# An antibody Fv at the surface of small archaeal modifier protein 2

The starting design was an antibody Fv modelled across the strands and adjoining loops of small archaeal modifier protein 2 from Methanosarcinaceae. Binding was never measured; all structures and outcomes described here are computed predictions.

Target sequence: MSKKVHVRIQAGALCGAMEEISEQTVEIGENLTYENLLDILGINDGTVIVLNEGNAVPLDGIISSDKLTVMRVVSGG

Starting design: VH: QVQLQQSGPEDVKPGASVKISCKASGYSSTSRNYWWNWVKQSPGKGLEWLAHILTDVGADYNPSLKSRATLTVDKSSSTVYLELRSLTSEDSSVYYCARDMDDPFDYAMAYWGQGTTVTVSS VL: DIVMTQTPSSLPVSLGDQASISCRSSQSLRVSENYNVLEWYLQKPGQSPKLLIYKASTRYSGVPDRFSGSGSGTDFTLKISRVEAEDLGIYYCFQRKQIPLTFGAGTKLELK

Modelled complex:
């Protein structure tokens, strides 16, 4: 059975301004990685970090919660 | 409950640097990434946001600092540092650290240190 | 920069009065439908600031229900239904949409 994951996609200035957000629920299969989720969402994984309930995770990790934030990593401020 | 303890008052001369610490205690995980903020309050004036840092991700700074500030985090001791360089009398203020609440989606400065008074005098 | 304009700068009250404090931002603070990144803080004399309201209208844990926040976009209001002595101090609004993050200049709630 799939599981539902609530994803907040956060666009803004580097690190923490909340200029714009979007949220969606994605159904995924078991044993999918965070980078697999980014592919499903059409997001370039070189441009973001993923927070698992507020904690940064390696993108090759298996999705382990139902609340994720995708945050843009910006080289300029 | 999370408590933030800042380093004591600083009395320095123009041109010097200071490094203010802010240590968290109480229920806090060293593996968790938190937003840490620094806020300035000049005598008889309001609040000015200076900077924030998310551990292992990066920091944003108010342009008013003119690149004179650096935030760092020591995760092993749950301590955040603000370094201010090339101080002038305009930097004489109380400096607060503040950490955002424990919420996966919502941000707000829920925990505040007691403030550190910096006095820059010739 | 997003400029935060608070009115009034000083609000004299008697205990038990209703108080209303306005905050206007130079740009919309809406980041999605029904999500405005506007916060209210209280600084009592000799103390650090304390969080009251976030997301324009959500009370932080432990904040009495006599405090309420409302508004959206560029116009926001903090109301205190019955002022108590512990509510005296300076109220600041704060925006989290754009760096630099900015506070209003403050509203001093004080006894007549």
């Amino acid at each position: 059975m799939s599981k539902k994951v609530h994803v907040r996609i956060q666009a803004g200035a580097l690190c923490g301004a909340m200029e714009e957000i979007s949220e969606q629920t994605v159904e995924i299969g078991e044993n999918l990685t965070y980078e697999n989720l980014l592919d499903i969402l059409g997001i370039n994984d070189g441009t973001v970090i993923v927070l698992n309930e507020g904690n940064a995770v390696p993108l090759d990790g298996i999705i382990s919660s139902d609340k994720l934030t995708v945050m843009r990593v910006v080289s300029g401020g | 409950q999370v408590q933030l303890q800042q380093s004591g008052p600083e009395d320095v001369k123009p041109g010097a640097s200071v490094k203010i610490s802010c240590k968290a205690s109480g229920y806090s995980s060293t593996s968790r990434n938190y937003w840490w903020n620094w806020v300035k309050q000049s005598p008889g004036k309001g609040l000015e946001w200076l900077a924030h840092i998310l551990t292992d991700v990066g920091a944003d700074y108010n342009p008013s600092l003119k690149s004179r500030a650096t935030l760092t985090v020591d995760k092993s001791s749950s301590t955040v540092y603000l370094e201010l360089r090339s101080l002038t009398s305009e930097d004489s203020s109380v400096y607060y650290c503040a950490r955002d609440m424990d919420d996966p989606f919502d941000y707000a400065m829920a925990y505040w240190g007691q403030g550190t008074t910096v006095t820059v005098s010739s | 920069d997003i400029v935060m304009t608070q009115t009034p700068s000083s609000l004299p009250v008697s205990l038990g009065d209703q108080a209303s404090i306005s905050c206007r931002s130079s740009q919309s603070l809406r980041v999605s439908e029904n999500y405005n990144v506007l916060e209210w803080y209280l600084q009592k004399p000799g103390q650090s600031p304390k969080l009251l309201i976030y997301k324009a209208s959500t009370r932080y844990s432990g904040v009495p229900d006599r405090f309420s926040g409302s508004g959206s976009g560029t116009d926001f209001t903090l109301k205190i239904s019955r002022v108590e002595a512990e509510d005296l101090g300076i109220y600041y609004c704060f925006q989290r949409k754009q760096i630099p993050l900015t506070f209003g200049a403050g509203t001093k709630l004080e006894l007549k």

Residues are numbered sequentially along each chain. In CDR-H3, heavy-chain Phe105 lay against target His6, Arg8, Lys67 and Leu68. CDR-H1 reached the target's Glu53–Ala56 loop, while CDR-H2 met target Cys15, Gly16 and Ile49. The light chain covered target Met18, Glu19 and Ile21.

## CDR-H2 and CDR-L1

The first mutant combined heavy-chain His52→Arg with light-chain Val31→Ile. Per the model, the pair probably lowered affinity sharply. His52 had rested on target Gly16, and Val31 had contacted target Glu19 and Ile21, forming a backbone hydrogen bond with the latter. The larger replacements may have crowded these sites, but the mutant had no reliable placement from which to judge. Neither edit was kept.

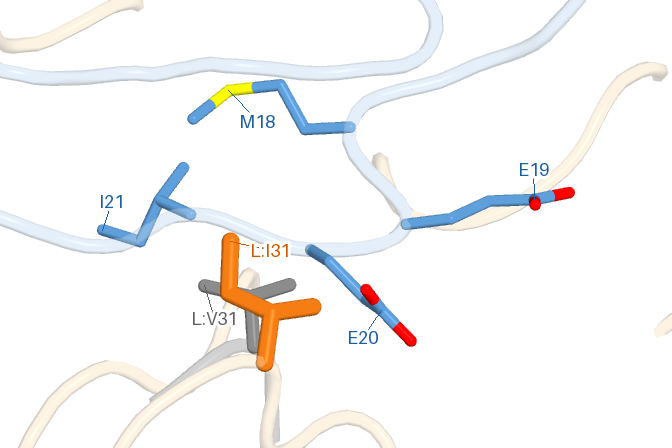
Light-chain Val31→Ile, with the old side chain gray, the new one orange and target Met18 through Ile21 blue. These views use one predicted model apiece and draw its polar contacts as dashes; the description keeps to bonds found in a majority of the models.

Next came heavy-chain Leu54→Phe with light-chain Tyr35→Leu. In terms of predicted binding, this was a long step backward from the starting design. Leu54 had only grazed target Met71, whereas Tyr35 had covered target Arg8, Met18 and Ile21. No dependable complex emerged, so added bulk at the first site and a poorly fitting branched side chain at the second both remained possible causes.

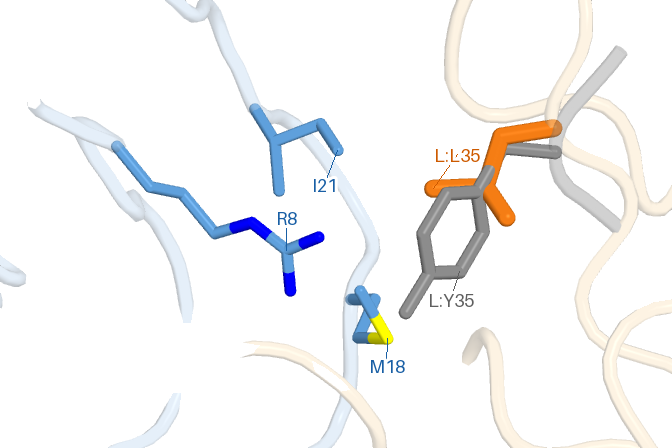
Light-chain Tyr35→Leu beside target Arg8, Met18 and Ile21.

## CDR-H3 and the surface around target Arg8

Heavy-chain Pro104→Ser with light-chain Ala56→Gly registered a rise in predicted affinity. The proline had leaned on target Glu53; the serine met target Lys67 instead. Heavy-chain Asp56 gained packing and a hydrogen bond to the backbone of target Ala56, and heavy-chain Val57 reached target Cys15. Removing proline's ring may have let the loop settle differently. Light-chain position 56 made no lasting contact in either form, although an indirect contribution was possible. Both edits were carried forward.

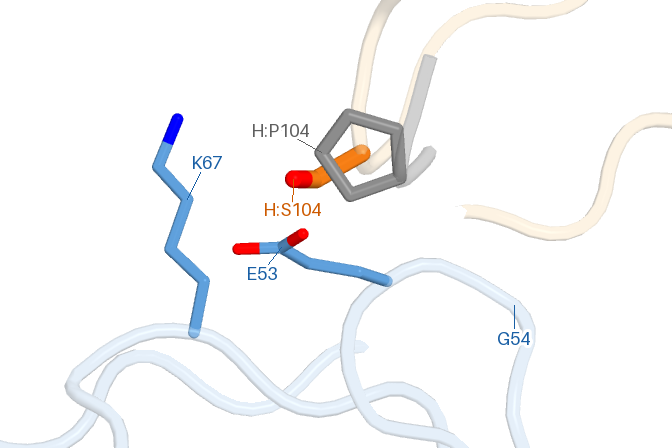
Heavy-chain Pro104→Ser near target Glu53, Gly54 and Lys67.

Swapping in heavy-chain Asp56→Val, Asp60→Ser and Phe105→Leu was predicted to leave a much weaker binder than the best design so far. Both aspartates had hydrogen-bonded to the target backbone, Asp56 at Ala56 and Asp60 at Cys15 and Gly16, while Phe105 had spanned the strands. Valine's side chain cannot hydrogen-bond, serine has less reach, and leucine lacks a flat ring. Any of these could have mattered, since the model found no convincing arrangement.

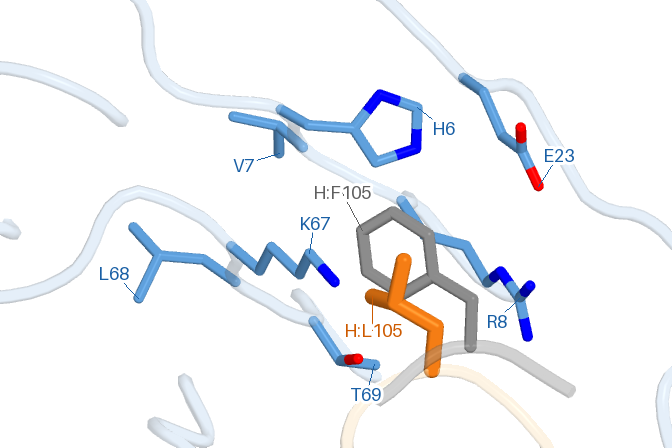
Heavy-chain Phe105→Leu among target His6, Arg8, Lys67 and Leu68.

With heavy-chain Phe105→Leu and light-chain Val31→Trp, the Fv was expected to hold the target far less firmly. The edits removed the ring beside target His6 and Arg8 and put a bulky indole where valine had fitted against target Glu19 and Ile21. The new contacts could not be established. A repeated loss with Leu105 cast suspicion on it, though it had not been tested alone.

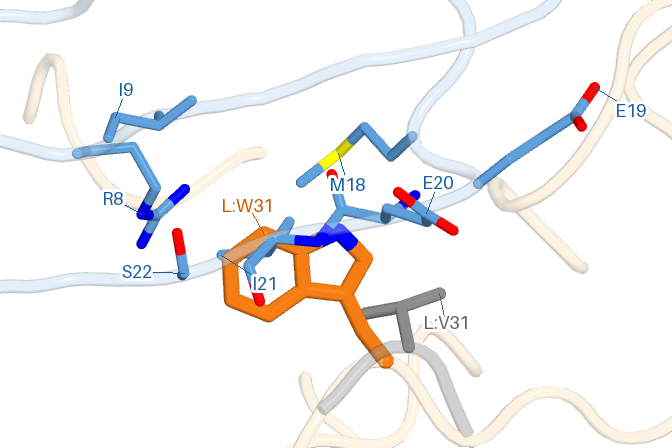
Light-chain Val31→Trp, laid onto the earlier design's pose near target Met18, Glu19 and Ile21.

Another mutant paired heavy-chain Tyr107→Glu with light-chain Tyr35→Met. According to the model, it probably boosted affinity. Tyr107 had hydrogen-bonded to target Gln10; the glutamate instead formed a salt bridge with target Arg8 while still touching target Met18. Met35 retained only target Ile21 from the tyrosine's former partners.

Elsewhere, heavy-chain Asp103 gained a salt bridge with target Lys67. The recently acquired contacts of heavy-chain Asp56 and Val57 disappeared, and light-chain Lys55 came close to the similarly charged target Arg8. Pairing acids with the target's basic residues plausibly outweighed these costs, though neither edit could be credited separately. This became the best design so far.

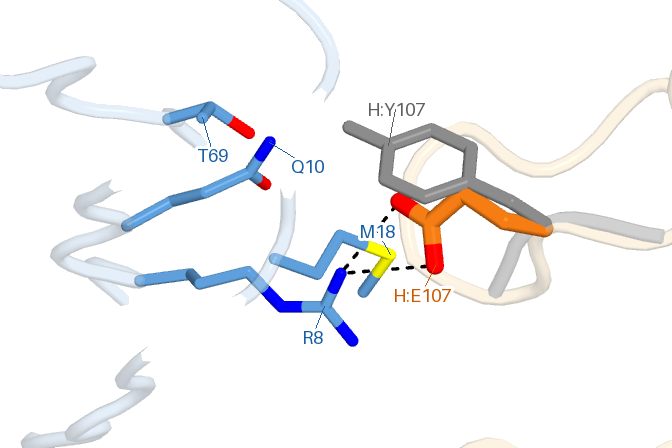
Heavy-chain Tyr107→Glu beside target Arg8, Gln10 and Met18.

## The target's Cys15–Ile21 segment and neighbouring strands

Heavy-chain Asp60→Glu with light-chain Ser32→Pro was, in predicted binding, a large setback. Asp60 had hydrogen-bonded to the backbone of target Cys15 and Gly16, and Ser32 had touched target Ile21. A longer acid might have overshot its partners, or proline might have distorted CDR-L1. The modelled complex was too uncertain to distinguish these explanations.

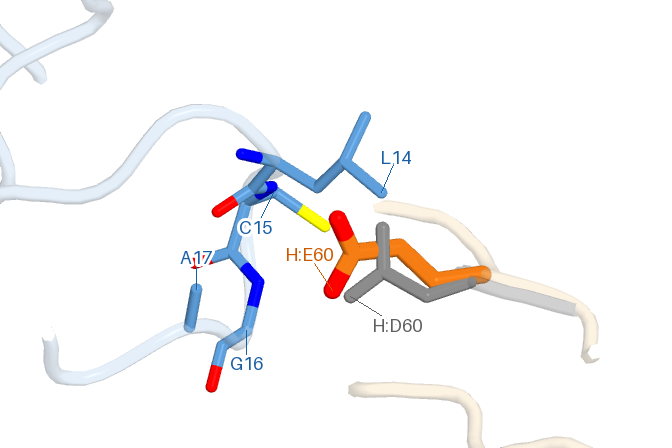
Heavy-chain Asp60→Glu, superimposed on the earlier design's pose beside target Leu14 through Ala17.

Heavy-chain Trp35→Thr with Phe105→Tyr in the same chain registered a steep fall in computed affinity. Tyr105 preserved the phenylalanine's contacts and added hydrogen bonds involving target His6, Arg8 and Leu68. Thr35, however, only brushed target Cys15, where tryptophan had pressed against both Cys15 and Gly16. Heavy-chain Asp60 lost its bond to target Cys15, and light-chain Arg96 and Lys97 lost contacts with target Met18. The extra hydrogen bonds apparently did not compensate for loosening this loop, and both edits were discarded.

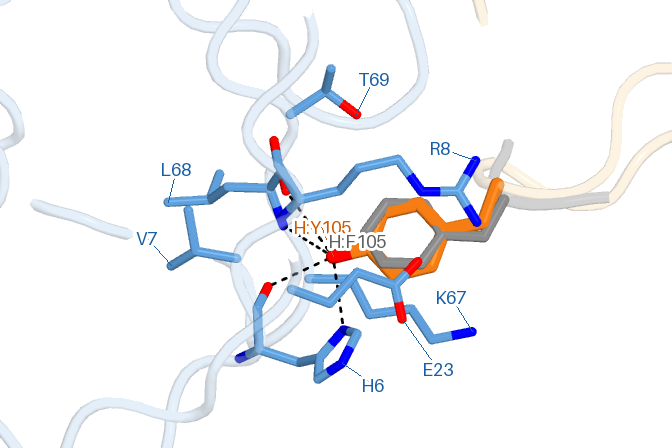
Heavy-chain Phe105→Tyr among target His6, Arg8, Lys67 and Leu68.

Introducing heavy-chain His52→Tyr and light-chain Val31→Phe was expected to make the Fv a far weaker binder. Both enlarged residues that already touched the target, at Gly16 and at Glu19 and Ile21 respectively, and no trustworthy placement resulted. Isoleucine, tryptophan and phenylalanine had now all fared poorly at light-chain position 31. That suggested limited room, although each had been accompanied by another edit.

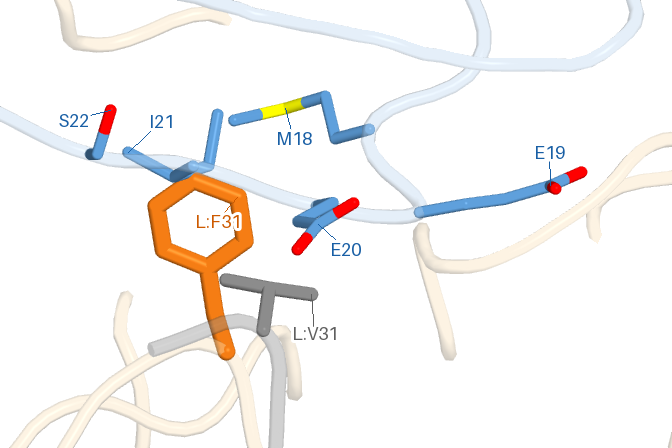
Light-chain Val31→Phe, laid onto the earlier design's pose beside target Met18 through Ser22.

## CDR-H1, CDR-L3 and the intervening loops

With heavy-chain Asn33→Ser and Asp103→Ser plus light-chain Arg96→His, the modelled Fv held the target much less firmly. Asn33 had hydrogen-bonded to the backbone of target Glu53 and Gly54, Asp103 had paired with target Lys67, and Arg96 had rested on target Met18. The mutant could not be placed with confidence; shortening side chains at several anchors may have removed too much support.

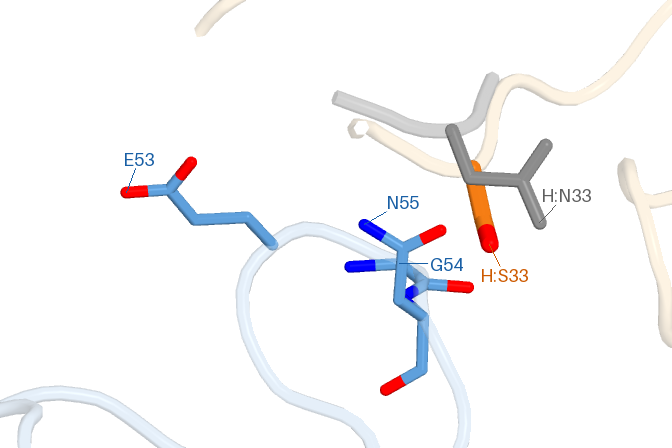
Heavy-chain Asn33→Ser, overlaid on the earlier design's pose near target Glu53, Gly54 and Asn55.

Light-chain Arg30→Leu, Lys97→Arg and Leu101→Phe were then combined. Per the model, they probably raised affinity. Position 97 still lay against target Glu19, a suitable neighbour for a positive side chain, but its backbone hydrogen bond moved from target Met18 to Glu19. Positions 30 and 101 had no persistent target contact before or after. Heavy-chain Arg32 gained a salt bridge with target Glu53, and heavy-chain Asp60 met target Leu14. These distant changes suggested a small repositioning, without revealing which edit caused it. All three were carried forward.

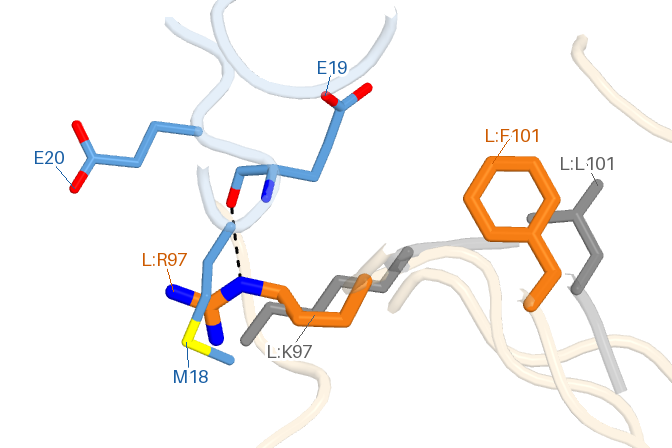
Light-chain Lys97→Arg and Leu101→Phe, with target Met18, Glu19 and Glu20.

For predicted binding, heavy-chain Asn33→Thr and Asp60→Glu together fell far behind the best design so far. Asn33 had fitted against target Gly54 and Asn55, while Asp60 now rested on target Leu14. No reliable new contacts could be assigned. Threonine, like serine, may have been too short to reproduce the amide's hydrogen bond, but Glu60 had also appeared in an earlier loss.

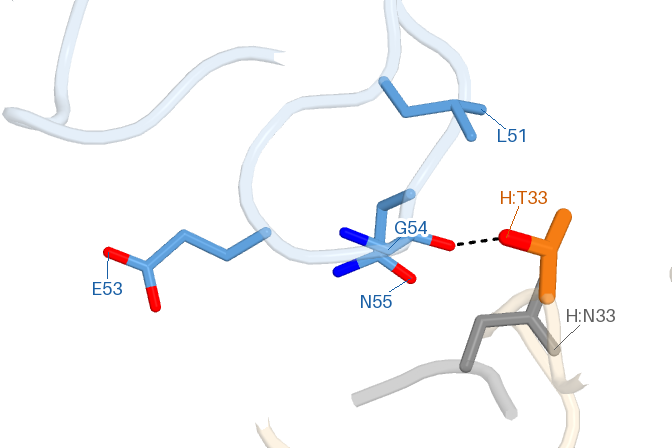
Heavy-chain Asn33→Thr near target Leu51, Glu53, Gly54 and Asn55.

Heavy-chain Phe105→Asn with light-chain Gln98→Met registered a large drop in predicted affinity. Gln98 had made no steady target contact, whereas Phe105 had touched target His6, Arg8, Glu23, Lys67 and Leu68. Replacing that broad ring with a small polar amide seemed the likelier cause, although the mutant's position on the target remained unresolved.

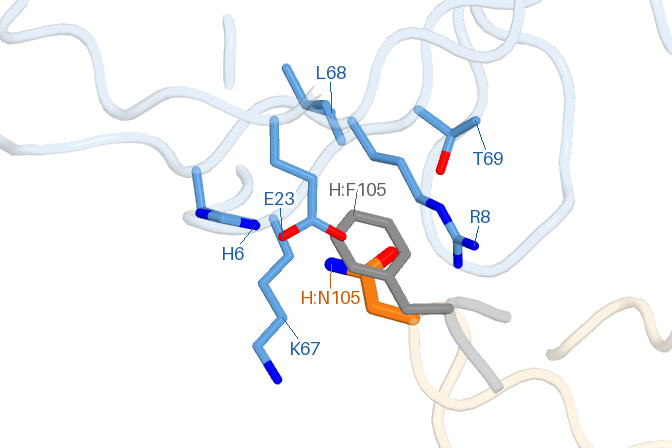
Heavy-chain Phe105→Asn among target His6, Arg8, Glu23, Lys67 and Leu68.

Swapping in heavy-chain Trp35→Met and Ala59→Asp left a much weaker predicted binder. Trp35 had by now only skimmed target Met71, and Ala59 had lacked a stable contact. Met35 and heavy-chain His52 settled against target Cys15, which Asp59 grazed. Heavy-chain Asp60 lost target Leu14, and heavy-chain Asn33 exchanged packing for a hydrogen bond at target Asn55. These contacts did not readily explain so large a loss; the tryptophan may have helped support the antibody's own loops.

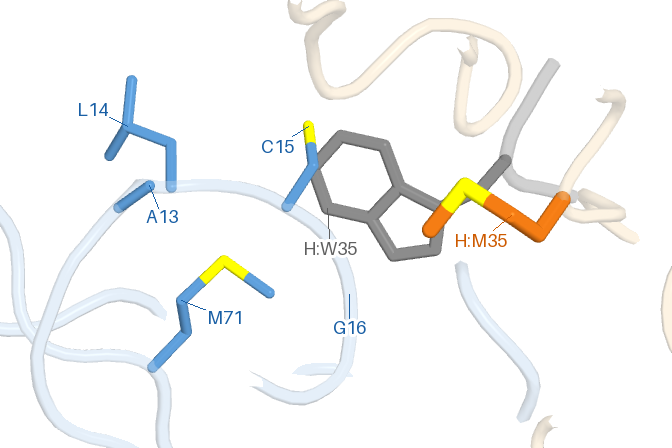
Heavy-chain Trp35→Met near target Leu14, Cys15, Gly16 and Met71.

With heavy-chain Asn33→Ser and Ser104→Leu, the Fv was predicted to grip the target far less firmly. Asn33 had engaged the target's Glu53–Asn55 stretch, and Ser104 had lightly touched target Arg8 and Thr69. Without a credible bound structure, loss of the amide could not be separated from crowding by leucine. Neither edit was retained.

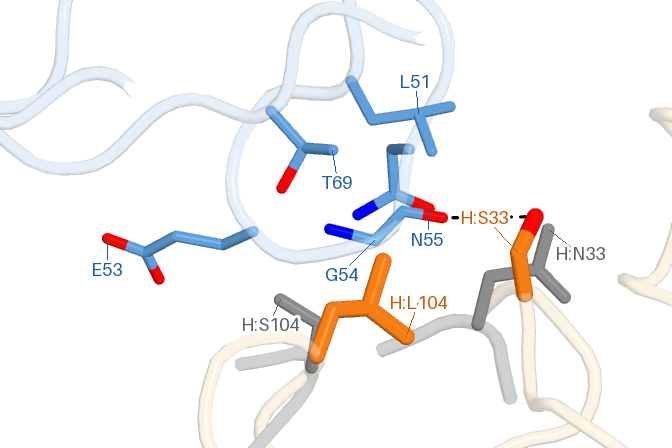
Heavy-chain Asn33→Ser and Ser104→Leu, with target Glu53, Gly54, Asn55 and Thr69.

## The whole interface

The best design overall carried heavy-chain Pro104→Ser and Tyr107→Glu, with light-chain Arg30→Leu, Tyr35→Met, Ala56→Gly, Lys97→Arg and Leu101→Phe. It was predicted to bind far better than the starting design, and its interface was modelled with moderate confidence.

Final design: VH: QVQLQQSGPEDVKPGASVKISCKASGYSSTSRNYWWNWVKQSPGKGLEWLAHILTDVGADYNPSLKSRATLTVDKSSSTVYLELRSLTSEDSSVYYCARDMDDSFDEAMAYWGQGTTVTVSS VL: DIVMTQTPSSLPVSLGDQASISCRSSQSLLVSENMNVLEWYLQKPGQSPKLLIYKGSTRYSGVPDRFSGSGSGTDFTLKISRVEAEDLGIYYCFQRRQIPFTFGAGTKLELK

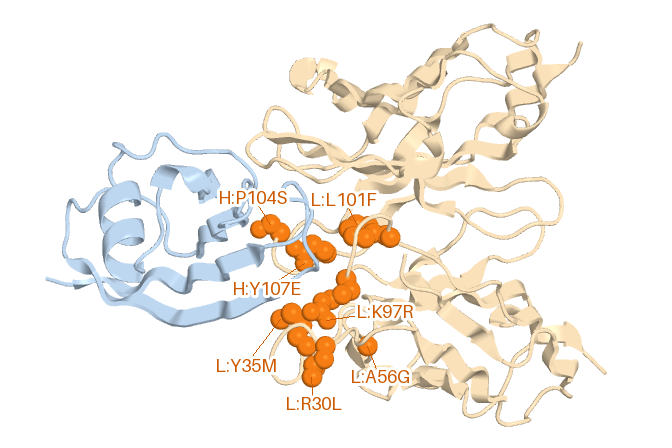
The final complex, with the target pale blue, the binder pale orange and side chains that differ from the start as orange spheres.

Because every mutant combined edits, preferences at single positions remained inferences. The predictions favored heavy-chain Phe105 across the target's strands, a small serine before it, and acids at heavy-chain positions 103 and 107 facing target Lys67 and Arg8. On one flank, they favored heavy-chain Arg32 and Asn33, offering positive charge and hydrogen bonds to the target's Glu53–Asn55 loop. On the other, they favored compact light-chain Val31 and Ser32 and flexible Met35 around target Ile21, with light-chain Arg97 against target Glu19.

The changes to avoid were those found in mutants with weaker predicted binding: added bulk at light-chain position 31 or heavy-chain position 52, and replacement of heavy-chain Asn33, Trp35, Asp60 or Phe105.